# An antibody Fv against a Streptomyces helix-turn-helix protein

An arginine projects from a helix of the target, with hydrophobic side chains on one side of it and aspartates on the other. The target is a helix-turn-helix domain-containing protein from Streptomyces, and the binder is an antibody Fv. All structures and outcomes described here come from computation, not measurement.

Target sequence: MAIASLSPAGPVDDLVTIDEALAFLDQSGHGVSKTTLNRWIARHHIAVTRRGRKNRVSMSDLLIAQRDEMDRMTAG

Starting design: VH: DVKLQESGGGLVQPGGSLKLSCAASGFTVSSYDMSWVRQTPEKRLEWVAYIRSGSSVTYYPDTVKGRFTISRDNAKNTLYLQMNSLKEDTAMYYCARALITDRPIHFMGVWGAGTTVTVSS VL: DIQMTQSPSSLSASLGGKVTITCKASQDVFKLFAWYQHKPGKGPRLLIHYGSTLQPGIPSRFSGSGSGRDYSFSISNLEPEDIATYYCLQDVFSQTFGGGTKLEIK

Here is the predicted structure of the unmutated complex.
Amino acid sequence: MAIASLSPAGPVDDLVTIDEALAFLDQSGHGVSKTTLNRWIARHHIAVTRRGRKNRVSMSDLLIAQRDEMDRMTAG
Amino acid sequence: DVKLQESGGGLVQPGGSLKLSCAASGFTVSSYDMSWVRQTPEKRLEWVAYIRSGSSVTYYPDTVKGRFTISRDNAKNTLYLQMNSLKEDTAMYYCARALITDRPIHFMGVWGAGTTVTVSS
Amino acid sequence: DIQMTQSPSSLSASLGGKVTITCKASQDVFKLFAWYQHKPGKGPRLLIHYGSTLQPGIPSRFSGSGSGRDYSFSISNLEPEDIATYYCLQDVFSQTFGGGTKLEIK
Repeated sequence: MAIASLSPAGPVDDLVTIDEALAFLDQSGHGVSKTTLNRWIARHHIAVTRRGRKNRVSMSDLLIAQRDEMDRMTAG
Repeated sequence: DVKLQESGGGLVQPGGSLKLSCAASGFTVSSYDMSWVRQTPEKRLEWVAYIRSGSSVTYYPDTVKGRFTISRDNAKNTLYLQMNSLKEDTAMYYCARALITDRPIHFMGVWGAGTTVTVSS
Repeated sequence: DIQMTQSPSSLSASLGGKVTITCKASQDVFKLFAWYQHKPGKGPRLLIHYGSTLQPGIPSRFSGSGSGRDYSFSISNLEPEDIATYYCLQDVFSQTFGGGTKLEIK
């Protein structure tokens, strides 16, 4: 099975706002700044969906990106 | 055609050491995230080591950190688990390969049949 | 760490019947969730990943559903080969398996 590299945003139940993602990461002990999270979105080519007045991204894509970013820090 | 075969299990005394091997065939070990997962006598499954594809980055849970070391030998297409200072580590140890190569999604899709480690005085 | 509460720990069912196993996570796991089958003498076998996606080669009588913290796994038309222990797994920050469900068929 292959996962498409860059695709439209995932299922609706997977989309979160940037603030929701920040809150989840912080609550889970993995908090980062908004600047850092936006850098991850850009670096990992995470699709951004505008709905209403707010940008939304797949939370599973963010968590996978967070894993890669932790790998980069650990390799240092 | 993709297979993993663990070896090196056995009986060992508390405080002892053991090195497990996992021979891979049908794929290149360095191309996939690889892990060791164990099943305790209580039938719990526990992740114990993880190594990133294409790098030396490794991760361990606190229960084994400092005692276990995962590594691979790309020339032999083999994954290893060095286990030191053995204590409550009796289990069946499985070698596992991630499902895909291009993202770090850690659903393990290929597993060996396991090798048994018994820590007993 | 995210805790996984898997229920029931064991169950017994009739051939041709249906069973449902549940897992509840202590936090949202956002589809980073899988179901495994484990039989004695063999390695675990991935059945369902990404919450509900069936692995190639797994019969359609196996199914998974759920979102957020609550996930269910069902087997319909039970066959003798389904005797196994089943585990859920979350993989959000680190891997945590549920405690397992031993299925017997009477």

Numbering runs sequentially along each chain. Binder residues are marked heavy or light, and all others belong to the target.

In the starting model, that arginine, R67, forms a salt bridge with light D91, lies against heavy H106, and donates hydrogen bonds to the backbones of heavy P104, light D91 and light V92. Light F30 and light F93 cover a hydrophobic patch around F24 and L63, while heavy R52 pairs with D68 and D71. Each variant is built on, and compared with, the best design so far, called the working design.

## 1. Heavy H106→Q and light D91→Y

With heavy H106→Q and light D91→Y, the variant ranks far worse. Both original residues touch R67, and no reliable pose emerges without them. Losing the salt bridge is a plausible cause, but the two swaps cannot be separated here.

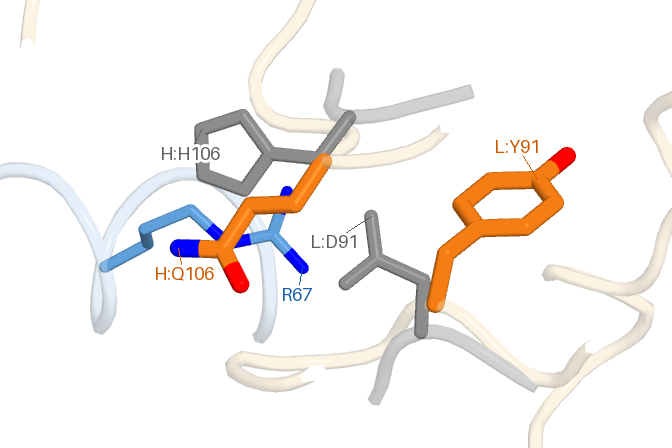
Heavy H106→Q and light D91→Y are overlaid on the earlier pose beside R67, with old side chains gray, new ones orange and target residues blue. Dashes in these pictures mark polar contacts in a single prediction; some don't hold up in repeat predictions, and the text doesn't count them.

## 2. Heavy R103→Y and light Y50→F

Combining heavy R103→Y with light Y50→F leaves the ranking about level. Heavy 103 trades its salt bridge with D61 for packing against I3 and L6. Light 50, previously without a steady partner, meets L6, S7 and P8, and light K31 pairs with D13. Gains and losses may cancel, and neither swap is kept.

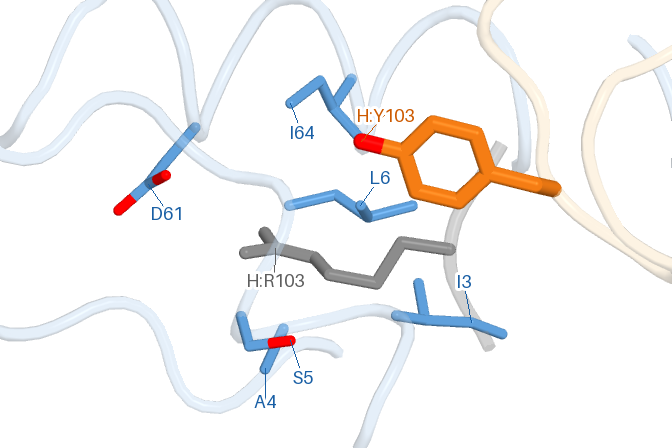
Heavy R103→Y is shown with target I3, L6, D61 and I64.

## 3. Heavy R52→Y and light F93→T

Together, heavy R52→Y and light F93→T are predicted to destabilize the complex greatly. The arginine bridges D68 and D71, and the phenylalanine spreads over the F24 patch. The variant cannot be placed with confidence, and either loss could be responsible.

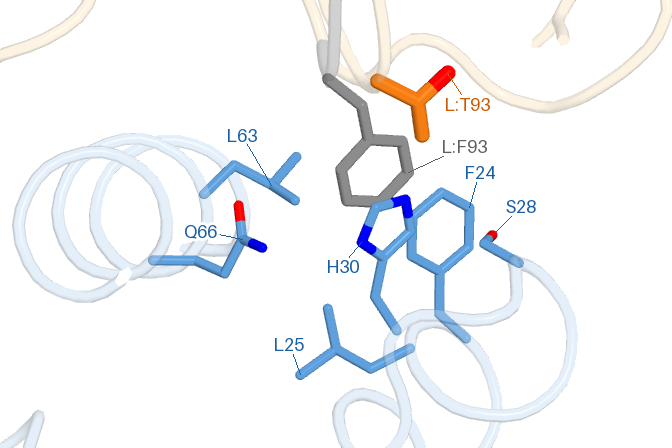
Light F93→T is overlaid on the earlier pose near target F24, H30 and L63.

## 4. Heavy I105→L

Heavy I105→L, in CDR-H3, makes little difference to the modelled interaction. Both isomers rest against I64, which suggests that this hydrophobic contact tolerates a change in branching. Isoleucine stays.

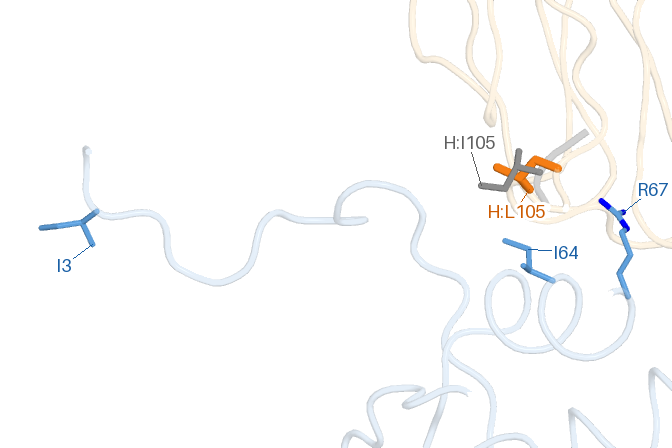
Heavy I105→L is shown with target I3, I64 and R67.

## 5. Heavy P104→R

The neighbouring swap, heavy P104→R, ranks about the same and is set aside. Proline lies against I64, R67 and D68. Arginine keeps the packing and backbone hydrogen bond with R67 and forms a salt bridge with D68, perhaps offsetting the lost I64 contact.

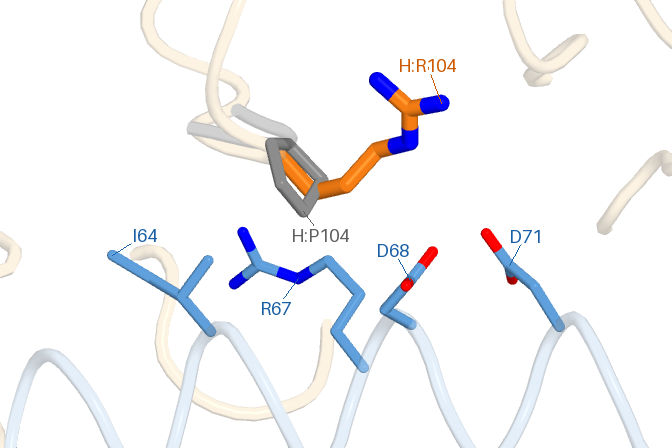
Heavy P104→R appears beside target I64, R67, D68 and D71.

## 6. Light F93→G

With light F93→G, the modelled interaction gets weaker. The CDR-L3 ring touches F24, L25, S28, H30, L63 and Q66, whereas the glycine variant has no dependable pose. Glycine probably leaves this surface uncovered and may also loosen the loop.

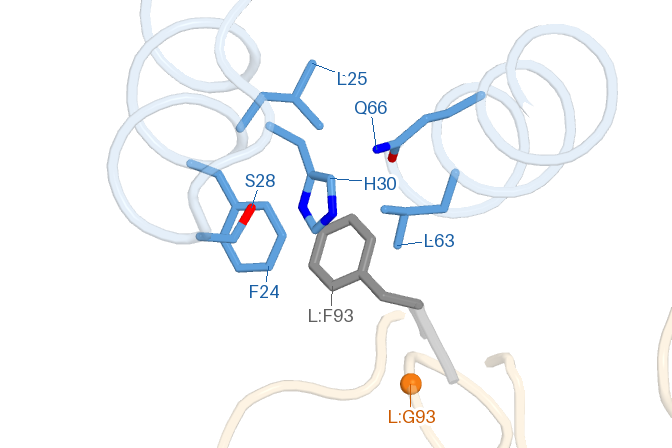
Light F93→G is shown among target F24, L25, S28, H30, L63 and Q66.

## 7. Light V92→E

Light V92→E ranks far worse. Valine sits against L63 while its backbone accepts a hydrogen bond from R67. The glutamate variant's pose is uncertain, but burying a charge beside leucine would probably be costly, even with an arginine nearby.

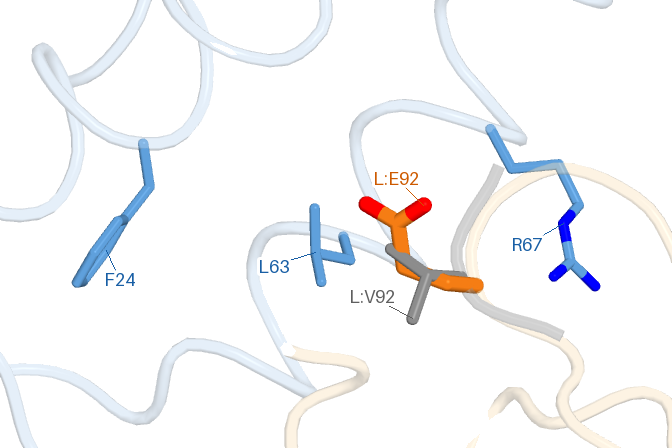
Light V92→E is shown with target F24, L63 and R67.

## 8. Light V92→A

At the same position, light V92→A is predicted to destabilize the complex, again with no trustworthy pose. Alanine adds no charge, so the result suggests that valine's nonpolar bulk against L63 matters in itself.

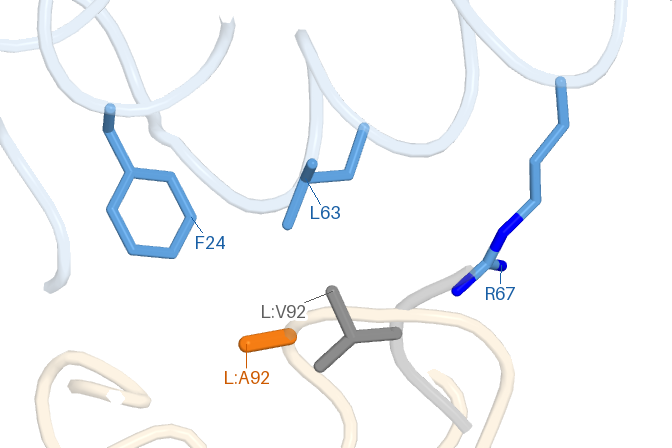
Light V92→A appears beside target F24, L63 and R67.

## 9. Heavy H106→E

Heavy H106→E weakens the modelled interaction. Histidine lies against R67, and although glutamate might seem a natural partner for that residue, no settled pose results. One possibility is that another acid is unwelcome where light D91 already engages the arginine. The starting design remains the working design.

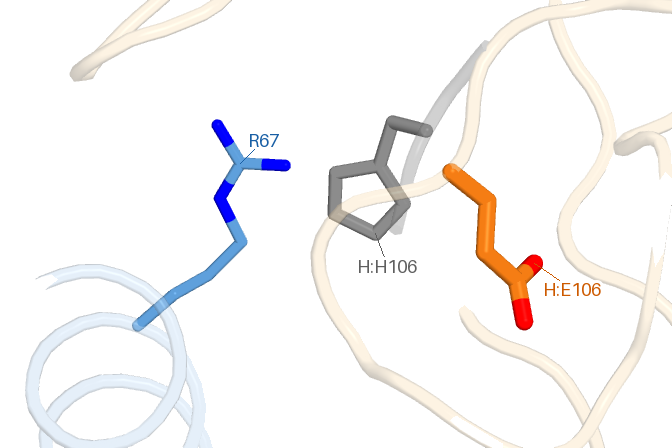
Heavy H106→E is shown next to target R67.

## 10. Heavy D33→S

Heavy D33→S, in CDR-H1, ranks better and gives the new working design. Neither side chain touches the target steadily. The pose shifts, bringing light F30 against D14 and breaking the hydrogen bond from heavy Y59 to the D71 backbone. These contacts do not explain the gain, though shedding negative charge may help at an aspartate-rich site.

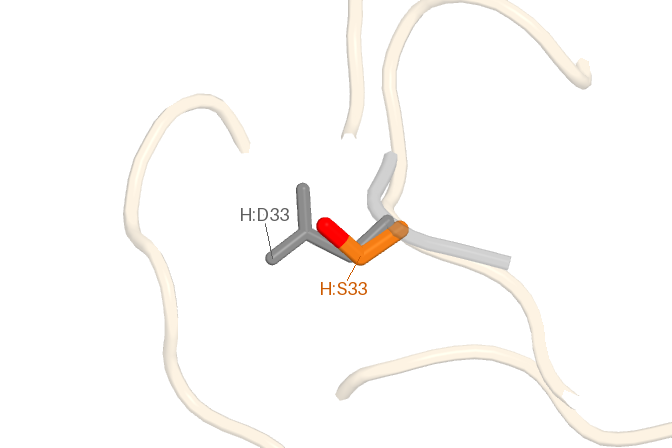
Heavy D33→S is shown with no target residue close enough to draw.

## 11. Heavy H106→R

Heavy H106→R is predicted to stabilize the complex and is carried forward. Like histidine, arginine lies against R67, but it brings two positive charges together, and light F30 loses contact with L63. The contacts alone would not suggest a gain. Arginine side chains can stack, however, and light D91 may offset the repulsion.

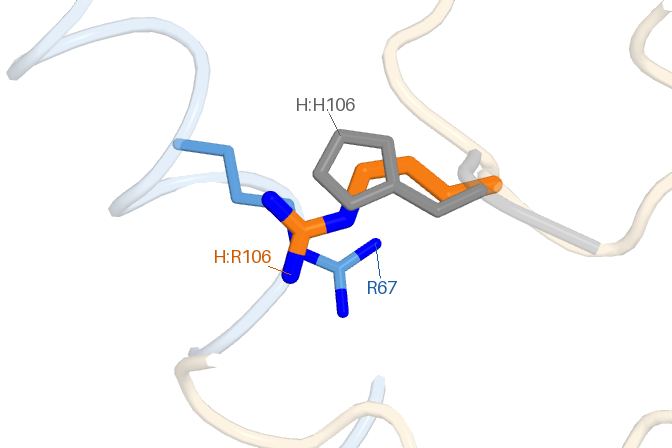
Heavy H106→R appears alongside target R67.

## 12. Light D28→S

With light D28→S, in CDR-L1, the modelled interaction gets stronger, and the swap joins the working design. Both residues only graze F24, so direct contact offers no explanation. As at heavy 33, removing an acid may ease longer-range repulsion.

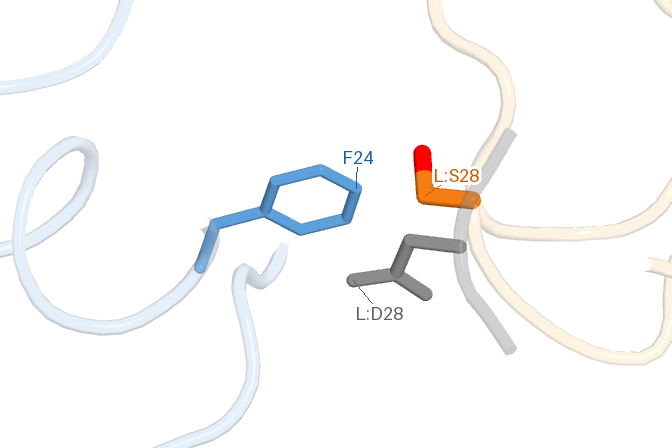
Light D28→S is shown near target F24.

## 13. Heavy P104→R

Repeated on the present working design, heavy P104→R ranks far worse. The pose shifts and arginine merely brushes I64, losing proline's packing and the backbone hydrogen bond to R67. Heavy V57 also leaves A75. The same swap is neutral in variant 5, so context matters: the intervening swaps all make the binder more positive, and a further arginine may no longer fit in this loop.

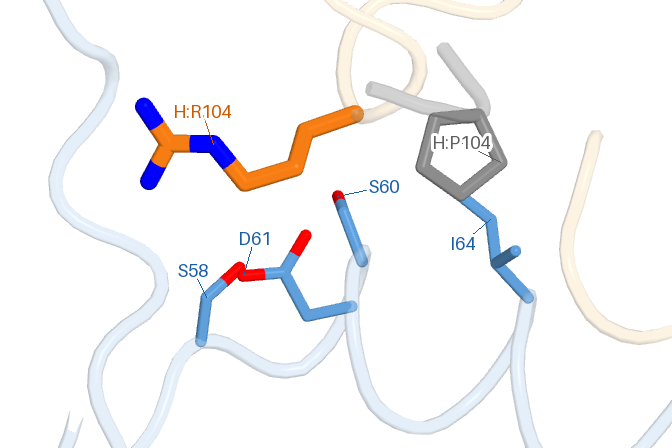
Heavy P104→R is shown with target S58, S60, D61 and I64, the old binder overlaid on the new pose.

## 14. Heavy R106→K

Heavy R106→K leaves the ranking essentially unchanged, and arginine stays. Lysine likewise rests against R67 despite their matching charges. This points to a long, positive side chain as the useful feature, more than to stacking peculiar to arginine.

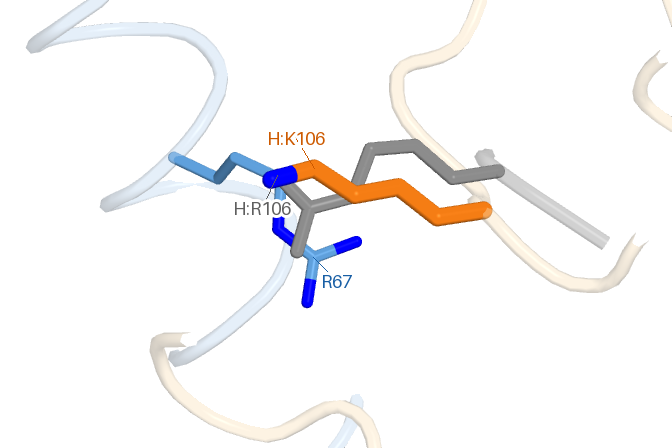
Heavy R106→K is shown beside target R67.

## 15. Light F30→L

Light F30→L makes the modelled interaction weaker. Leucine retains contact with D14, F24 and M59 but not I3. Nearby, light V92 comes away from F24 and L63, and light F93 from F24. The CDR-L1 ring therefore seems to help seat the whole hydrophobic cluster.

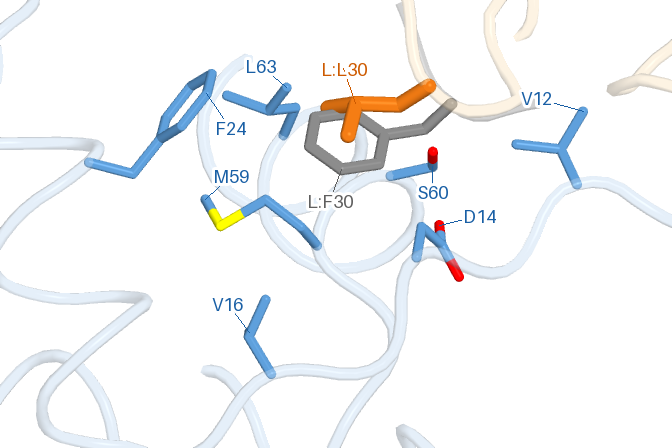
Light F30→L appears among target D14, F24, M59 and L63.

## 16. Heavy V57→S

Heavy V57→S, in CDR-H2, ranks level with the working design and is not adopted. Valine touches D71 and A75, while serine scarcely reaches D71. This packing appears to contribute little.

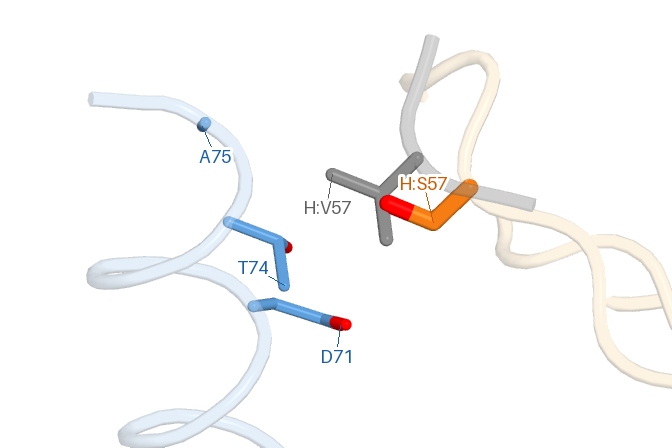
Heavy V57→S is shown with target D71, T74 and A75.

## 17. Light D91→W

Light D91→W is predicted to destabilize the complex. Tryptophan preserves the backbone hydrogen bond to R67 and adds packing against I64, and light K31 reaches S60. The salt bridge with R67 is gone, however, and the added contacts apparently cannot replace it.

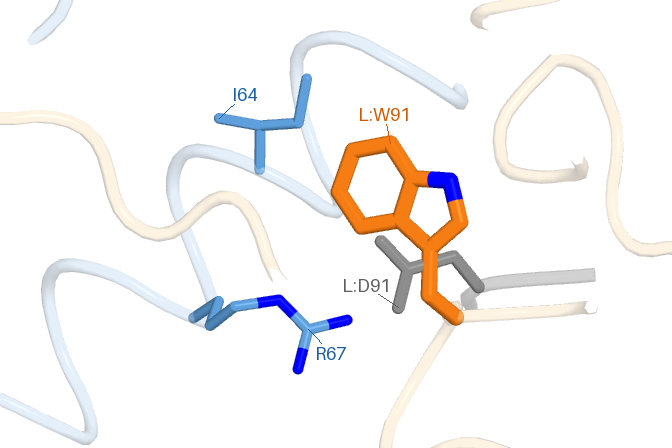
Light D91→W is shown with target I64 and R67.

## 18. Light G51→L and light Q95→M

With light G51→L and light Q95→M, the variant ranks better, and both swaps are kept. In CDR-L2, leucine settles against V12, which glycine hardly reaches. Framework residue light G66 gains a backbone-to-backbone hydrogen bond with V12, light S67 bonds to the G10 backbone, and heavy Y59 gains packing against D71. Light 95 has no steady target contact before or after. Leucine is thus the likelier contributor, but neither swap is tested alone.

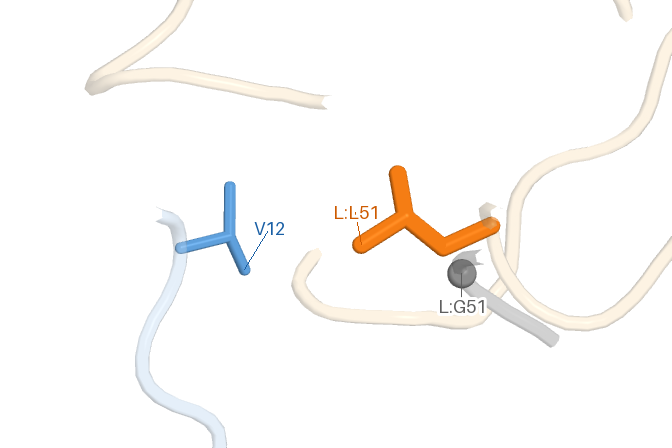
Light G51→L is shown beside target V12.

## The final design

Variant 18 is the best overall and ranks far better than the start, with a confidently predicted interface. It carries heavy D33→S, heavy H106→R, light D28→S, light G51→L and light Q95→M.

Final sequence: VH: DVKLQESGGGLVQPGGSLKLSCAASGFTVSSYSMSWVRQTPEKRLEWVAYIRSGSSVTYYPDTVKGRFTISRDNAKNTLYLQMNSLKEDTAMYYCARALITDRPIRFMGVWGAGTTVTVSS VL: DIQMTQSPSSLSASLGGKVTITCKASQSVFKLFAWYQHKPGKGPRLLIHYLSTLQPGIPSRFSGSGSGRDYSFSISNLEPEDIATYYCLQDVFSMTFGGGTKLEIK

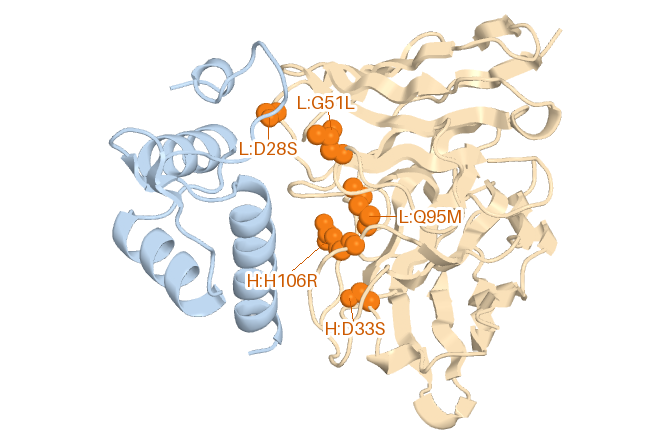
The final complex has the target in pale blue, the binder in pale orange and the side chains that differ from the start as orange spheres.

## What this target wants

The predictions favor surrounding target R67 with an aspartate at light 91, backbone hydrogen bonds from both CDR3 loops, and arginine or lysine at heavy 106. Proline is the safer choice at heavy 104.

Over the F24, M59 and L63 patch, they favor phenylalanines at light 30 and light 93, with valine at light 92. Heavy R52 supplies a positive partner for D68 and D71, although its contribution is never isolated. Leucine at light 51, tested with methionine at light 95, extends the modelled interface along the target loop at G10 and V12. Serine is preferred to aspartate at heavy 33 and light 28, while heavy 57 tolerates serine and heavy 105 leucine.

The predictions disfavor shrinking the light-chain hydrophobic cluster, exchanging the R67 salt bridge for bulk, and placing glutamate at light 92 or heavy 106 simply because a target arginine is close.